A phenylalanine on a loop of the target, the bacterial UPF0251 protein US54_C0010G0013, offers its ring to both helices of a 69-residue minibinder. The rest of the site is largely aliphatic, with some charged side chains. All structures here are computed, and every statement about binding rests on calculation rather than experiment.

Target sequence: MRPKLRRCLRFKPNVYYFKPQGIPLRQLEEVVILPDELEALKLYEVDGLDQKKAAVKMKISQPTFARILDSAIKKVVLAIIKGKSIRIEEK

Starting binder: SSPSDRRIAILLTIASILLIRLIRRGKATEAQVKRFIKNLRGFPAKFRRVVDVNVRAVEKAYREAKAAQ

That ring is Phe18, surrounded by the binder's Leu12, Ala15, Leu40 and Phe43. Along the binder's first helix, Leu11, Ile14, Leu18 and Leu22 meet the target's aliphatic residues, while Arg7 and Arg21 form salt bridges with the target's Glu90 and Glu45, respectively.

Trial 1 makes the replacement K38R in the binder's second helix, where the lysine has no lasting contact with the target. It is predicted to improve binding greatly. The arginine finds no steady partner either, and although the binder shifts position, the contacts do not explain the gain. K38R is carried forward.

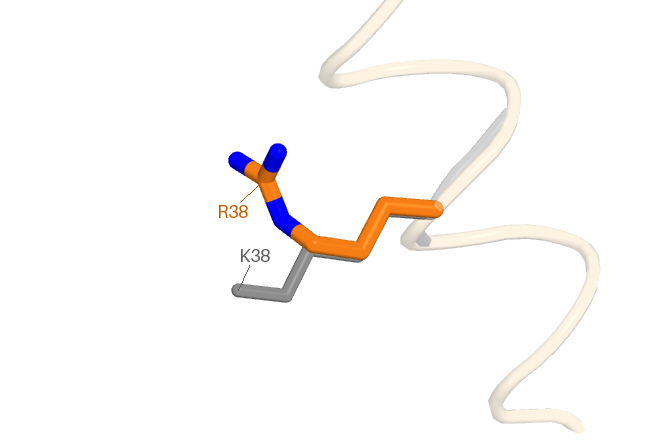
K38R, with the old binder laid onto the new pose, the old side chain gray and the new one orange; target residues, blue in close-ups, are too distant to appear. Dashes in these pictures mark polar contacts in a single prediction; only those that persist from model to model count as bonds in the text.

Trial 2 combines L19A/F36I. The binder's Leu19, on the first helix, rests against target Ile80, and its Phe36, on the second, spans target Tyr17, Phe18 and Ile80. The pair is predicted to be very damaging. In a shifted pose, Ala19 hardly reaches Ile80, Ile36 loses the aromatic partners, and binder Arg35 loses its hydrogen bond to the Ile80 backbone. Reduced hydrophobic bulk is a likely cause, though neither replacement can be singled out.

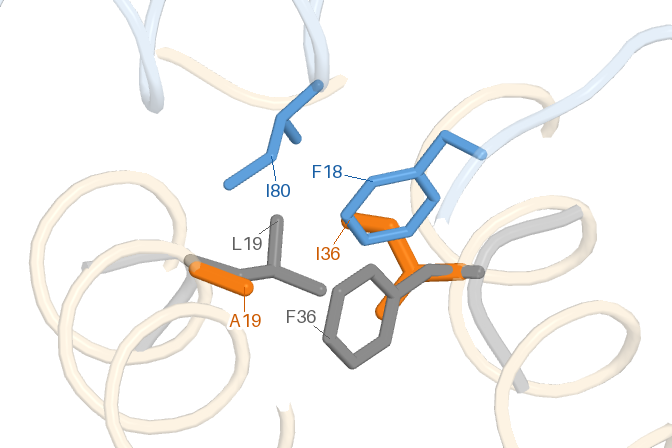
L19A/F36I beside target Phe18 and Ile80, with the old binder laid onto the new pose.

In trial 3, I8M changes a first-helix isoleucine that only grazes the target's Asn14 and Ile88. The prediction is a large improvement in binding. Methionine lies against target Tyr16, Tyr17 and Ile88, and as the pose adjusts, binder Leu12 meets Phe18 and binder Asn39 meets the target's Lys19 and Pro20. The longer, flexible chain probably reaches surface that the branched isoleucine cannot. The best design so far is now I8M/K38R.

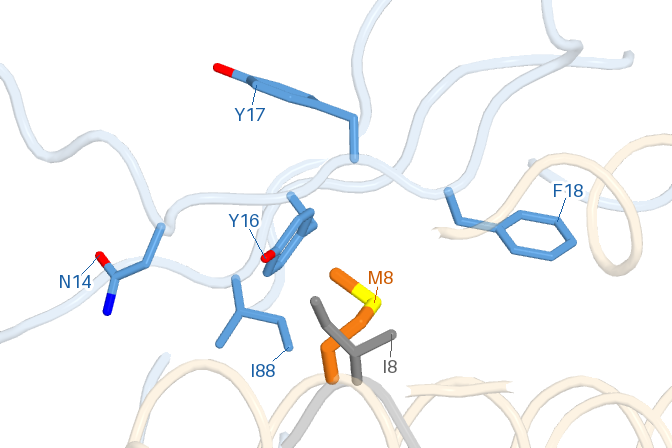
I8M among target Asn14, Tyr16, Tyr17, Phe18 and Ile88.

Trial 4 places F36L/G42L in the second helix, where Phe36 contacts the target's Phe18 and Ile80 and Gly42 skims its Gln21. Binding is predicted to be severely impaired. Leu42 does settle against Gln21, but Leu36 lets go of Ile80, and the binder's Ser4 and Arg7 lose their polar links to target Glu90. Together with trial 2, this suggests that the ring at 36 matters, although neither trial changes it alone.

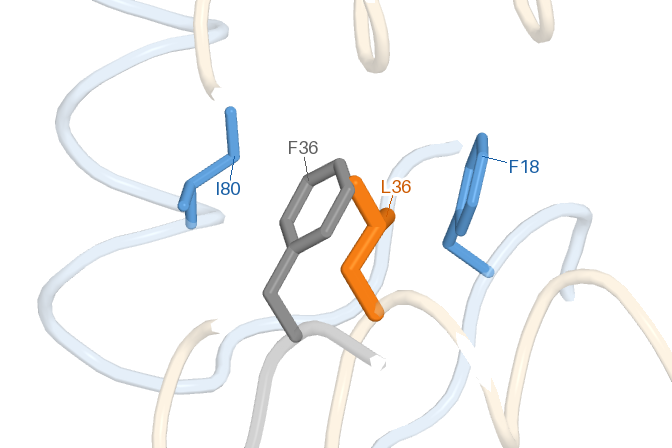
F36L with target Phe18 and Ile80.

Trial 5, M8V/L12F, alters the methionine lying across target Tyr16, Tyr17 and Ile88 and the first-helix leucine against Phe18. This is predicted to be damaging. Val8 retains only Tyr16, and while Phe12 still contacts Phe18, binder Asn39 no longer does. The result fits a need for reach at position 8, though the larger residue at 12 may contribute.

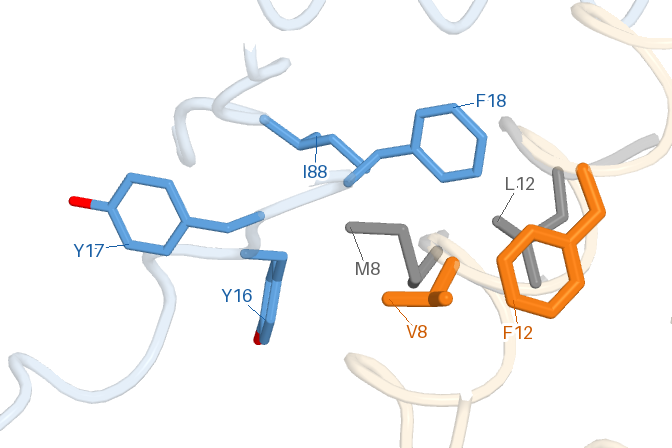
M8V/L12F with target Tyr16, Tyr17, Phe18 and Ile88.

Further along the first helix, Leu22 leans on target Val77, and trial 6 makes L22Y. The replacement is predicted to impair binding. Tyrosine keeps Val77 and adds target Ile81, while binder Arg35 loses touch with target Gly83. A bulky ring with a polar tip may suit this aliphatic patch poorly, even when it touches more of it.

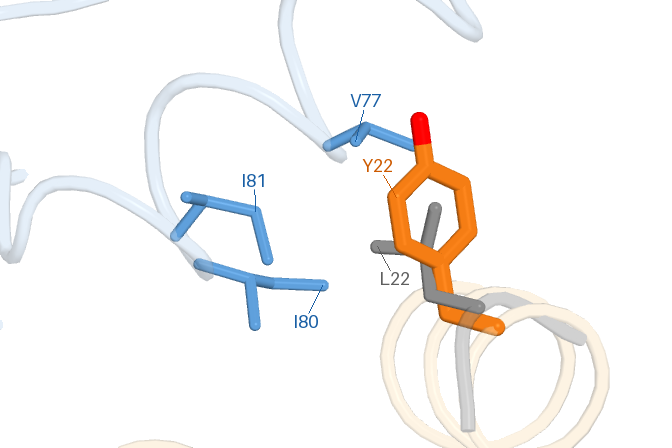
L22Y beside target Val77, Ile80 and Ile81.

Trial 7, S4N/L22V, changes the same leucine on Val77 along with the first-helix serine that hydrogen-bonds to target Glu90. The combination is predicted to be damaging. Asn4 turns to bond with and lie against target Tyr16, and Val22 only brushes Val77 and Ile81. Valine may be too short, or the link to Glu90 may be missed.

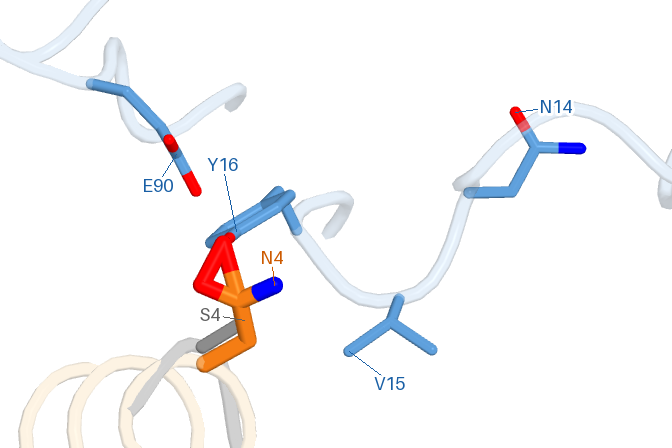
S4N with target Asn14, Val15, Tyr16 and Glu90.

Trial 8 makes L12Y, at the binder leucine adjoining target Phe18. Impaired binding is predicted. The tyrosine gives up Phe18 for a glancing contact with target Tyr17, and binder Asn39 parts from target Lys19. Leucine seems to fit here better than an aromatic ring, a reading also compatible with trial 5.

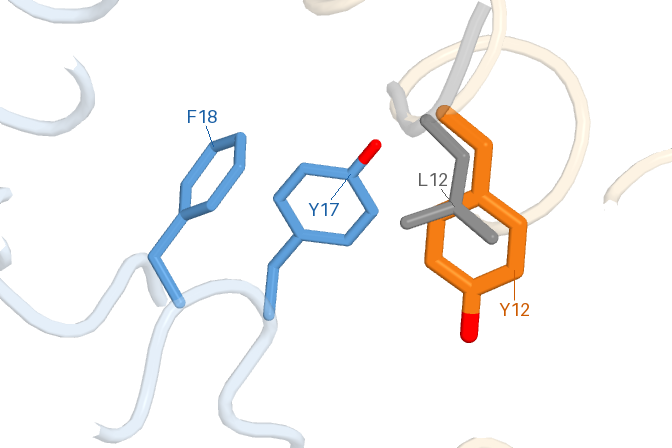
L12Y next to target Tyr17 and Phe18.

Trial 9 takes K46I/F47I into the binder's loop, where Lys46 hydrogen-bonds to target Tyr16 and Phe47 lies against it. The pair is predicted to impair binding. Ile46 scarcely reaches the tyrosine, and Ile47 has no stable partner. Isoleucine's side chain offers neither a hydrogen bond nor an aromatic face, and a new contact between binder Asp5 and Tyr16 apparently does not compensate.

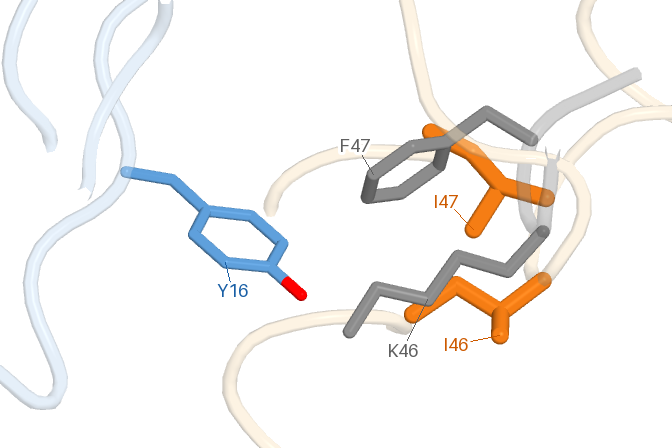
K46I/F47I with target Tyr16.

In trial 10, R21H replaces the first-helix arginine that is salt-bridged to target Glu45. It is predicted to be strongly damaging. Histidine still hydrogen-bonds to the glutamate, but it is shorter and mostly uncharged, and second-helix contacts with target Gly83 and Lys19 also lapse. A hydrogen bond appears to be a poor substitute for the charge pair.

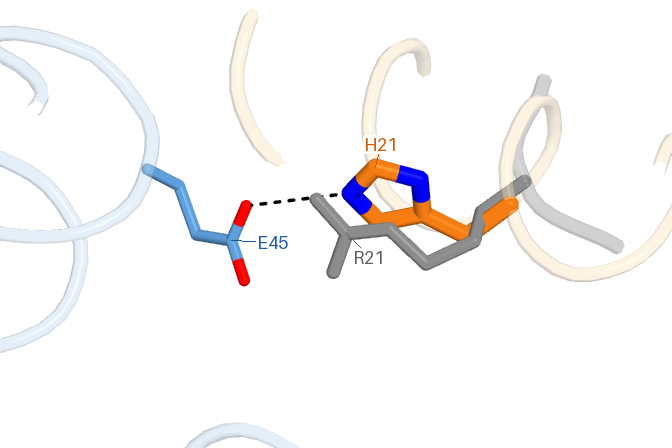
R21H with target Glu45.

Trial 11, R21E, puts an acid in place of that same partner of Glu45. The predicted damage to binding is large. The model cannot place this variant reliably, so there are no new contacts to read, but repulsion between the carboxylates is a plausible cause.

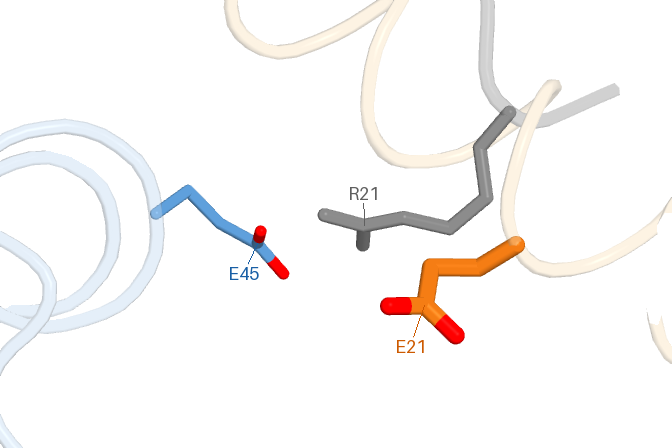
R21E with target Glu45.

Trial 12 makes K46N, changing the loop lysine that hydrogen-bonds to target Tyr16. This is predicted to be tolerated, with binding about unchanged. Asn46 makes only slight contact with Tyr16, while binder Ser4 gains a hydrogen bond to the backbone of target Asn14. The lysine's bond thus looks dispensable, hinting that trial 9 suffers from losing Phe47 or from isoleucine itself. The best design so far remains I8M/K38R.

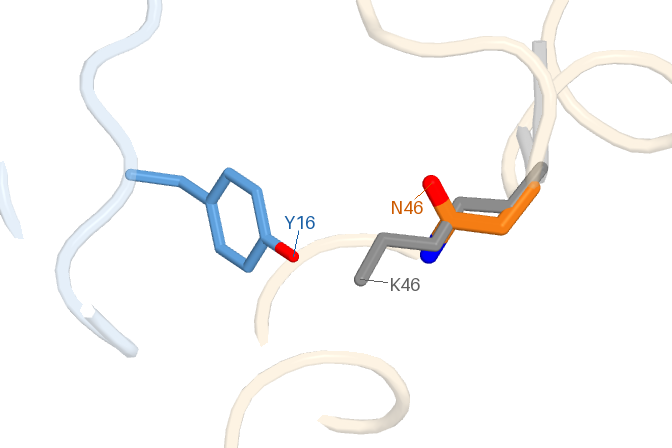
K46N beside target Tyr16.

Trial 13 is R7I/R35H. The binder's Arg7 runs along target Leu38 and Ile88 to pair with Glu90, and its second-helix Arg35 hydrogen-bonds to the backbone of target Ile80 and Ile81 and touches Gly83. Together the replacements are predicted to impair binding greatly. Ile7 contacts target Tyr16 instead, His35 barely reaches Ile81, and the binder's Ser4 and Gln32 lose hydrogen bonds too. Arginine's length and charged tip probably matter, but the share of each position is unknown.

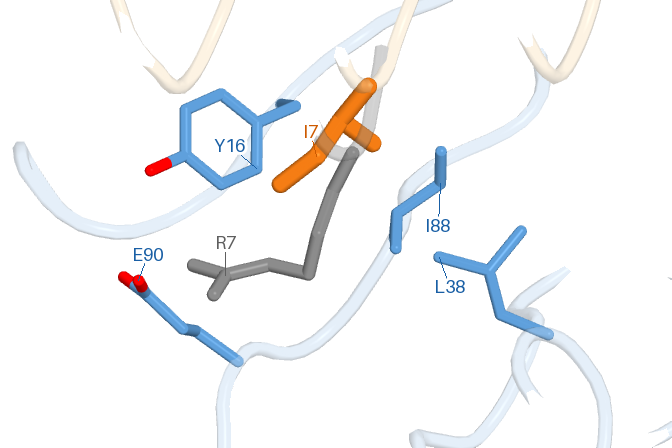
R7I among target Tyr16, Leu38, Ile88 and Glu90.

Trial 14 is I10L/N39S. On the first helix, Ile10 touches target Lys42, and on the second, Asn39 lies along target Phe18, Lys19 and Pro20. The pair is predicted to be advantageous. Leu10 keeps Lys42 and extends to target Leu38 and Val46, Ser39 keeps Phe18 and hydrogen-bonds to the Lys19 backbone, and binder Arg35 now meets Pro20. Wider hydrophobic coverage, the new bond or both could be responsible. Both replacements join the best design so far.

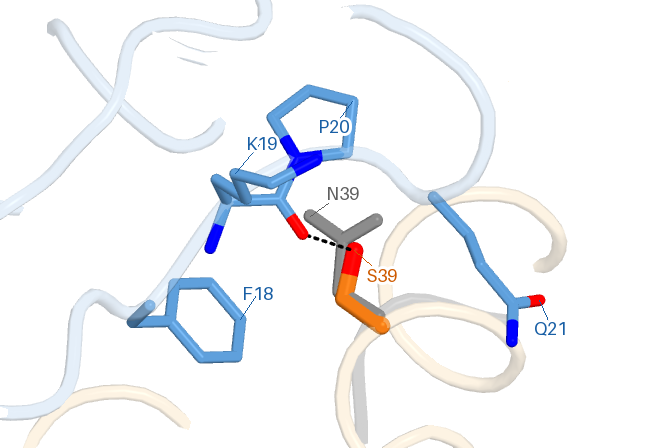
N39S with target Phe18, Lys19, Pro20 and Gln21.

Trial 15, I14A, shortens a first-helix residue that contacts target Leu41 and Val46. It is predicted to be tolerated, leaving binding much the same. Alanine still touches Leu41, and binder Thr13 picks up Val46, which may offset the lost bulk. The replacement is not carried forward.

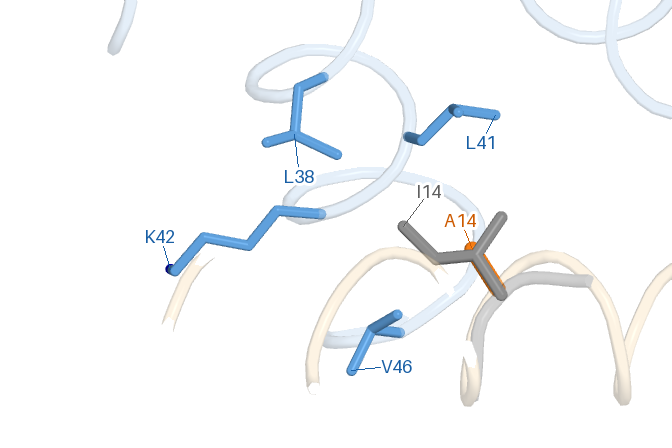
I14A facing target Leu38, Leu41, Lys42 and Val46.

Trial 16, I14Y, enlarges the same residue against Leu41 and Val46. Binding is predicted to be greatly impaired, and no dependable pose emerges. Since alanine and isoleucine are both accommodated, the likely problem is too little room for tyrosine against the target's helix.

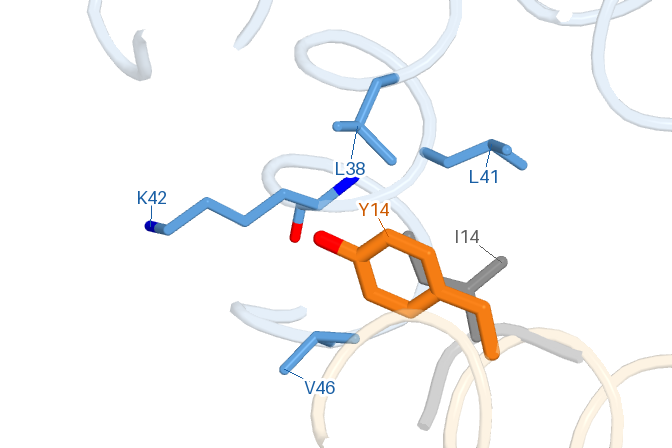
I14Y facing target Leu38, Leu41, Lys42 and Val46.

Trial 17 makes R21Y at the salt bridge to target Glu45. This is predicted to be highly damaging, and the binder's placement is uncertain. Like histidine and glutamate, tyrosine lacks arginine's steady positive charge, which is probably what this position needs.

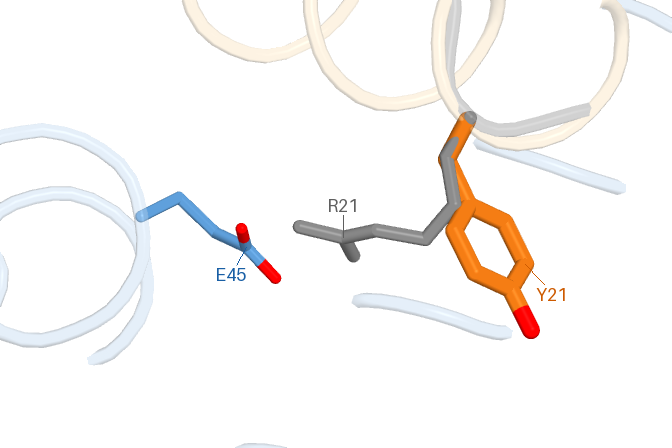
R21Y with target Glu45, the variant laid onto the earlier design's pose.

The best design overall is I8M/I10L/K38R/N39S. Its interface is modelled with confidence, and it is predicted to bind far better than the start.

Final binder: SSPSDRRMALLLTIASILLIRLIRRGKATEAQVKRFIRSLRGFPAKFRRVVDVNVRAVEKAYREAKAAQ

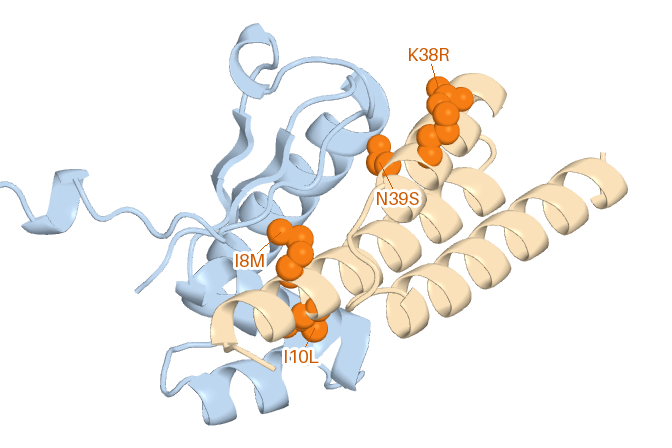
The whole final complex, with the target pale blue, the binder pale orange and side chains that differ from the start as orange spheres.

Against this target, the predictions favor a first helix with an aliphatic face between two arginines. The clearest preference is for binder Arg21 opposite target Glu45, while support for Arg7 opposite Glu90 comes from a paired replacement. Along that face, they favor a long, flexible methionine at 8 beside target Tyr16 and Tyr17, leucine at 12 against Phe18, a small or medium aliphatic residue at 14, and leucine at 22 against Val77. The binder's Leu11 and Leu18 also form part of this surface but are never varied.

Paired replacements give less direct support to the binder's Leu10, to Leu19 and Phe36 over target Ile80, to Arg35 and Ser39 as hydrogen-bond partners for the target's backbone, and to Phe47 against target Tyr16. Arginine is favored at binder position 38 for reasons the contacts do not reveal. The predictions argue against tyrosine at binder positions 12, 14 and 22, short branched residues at 8, and giving up the positive charge at 21.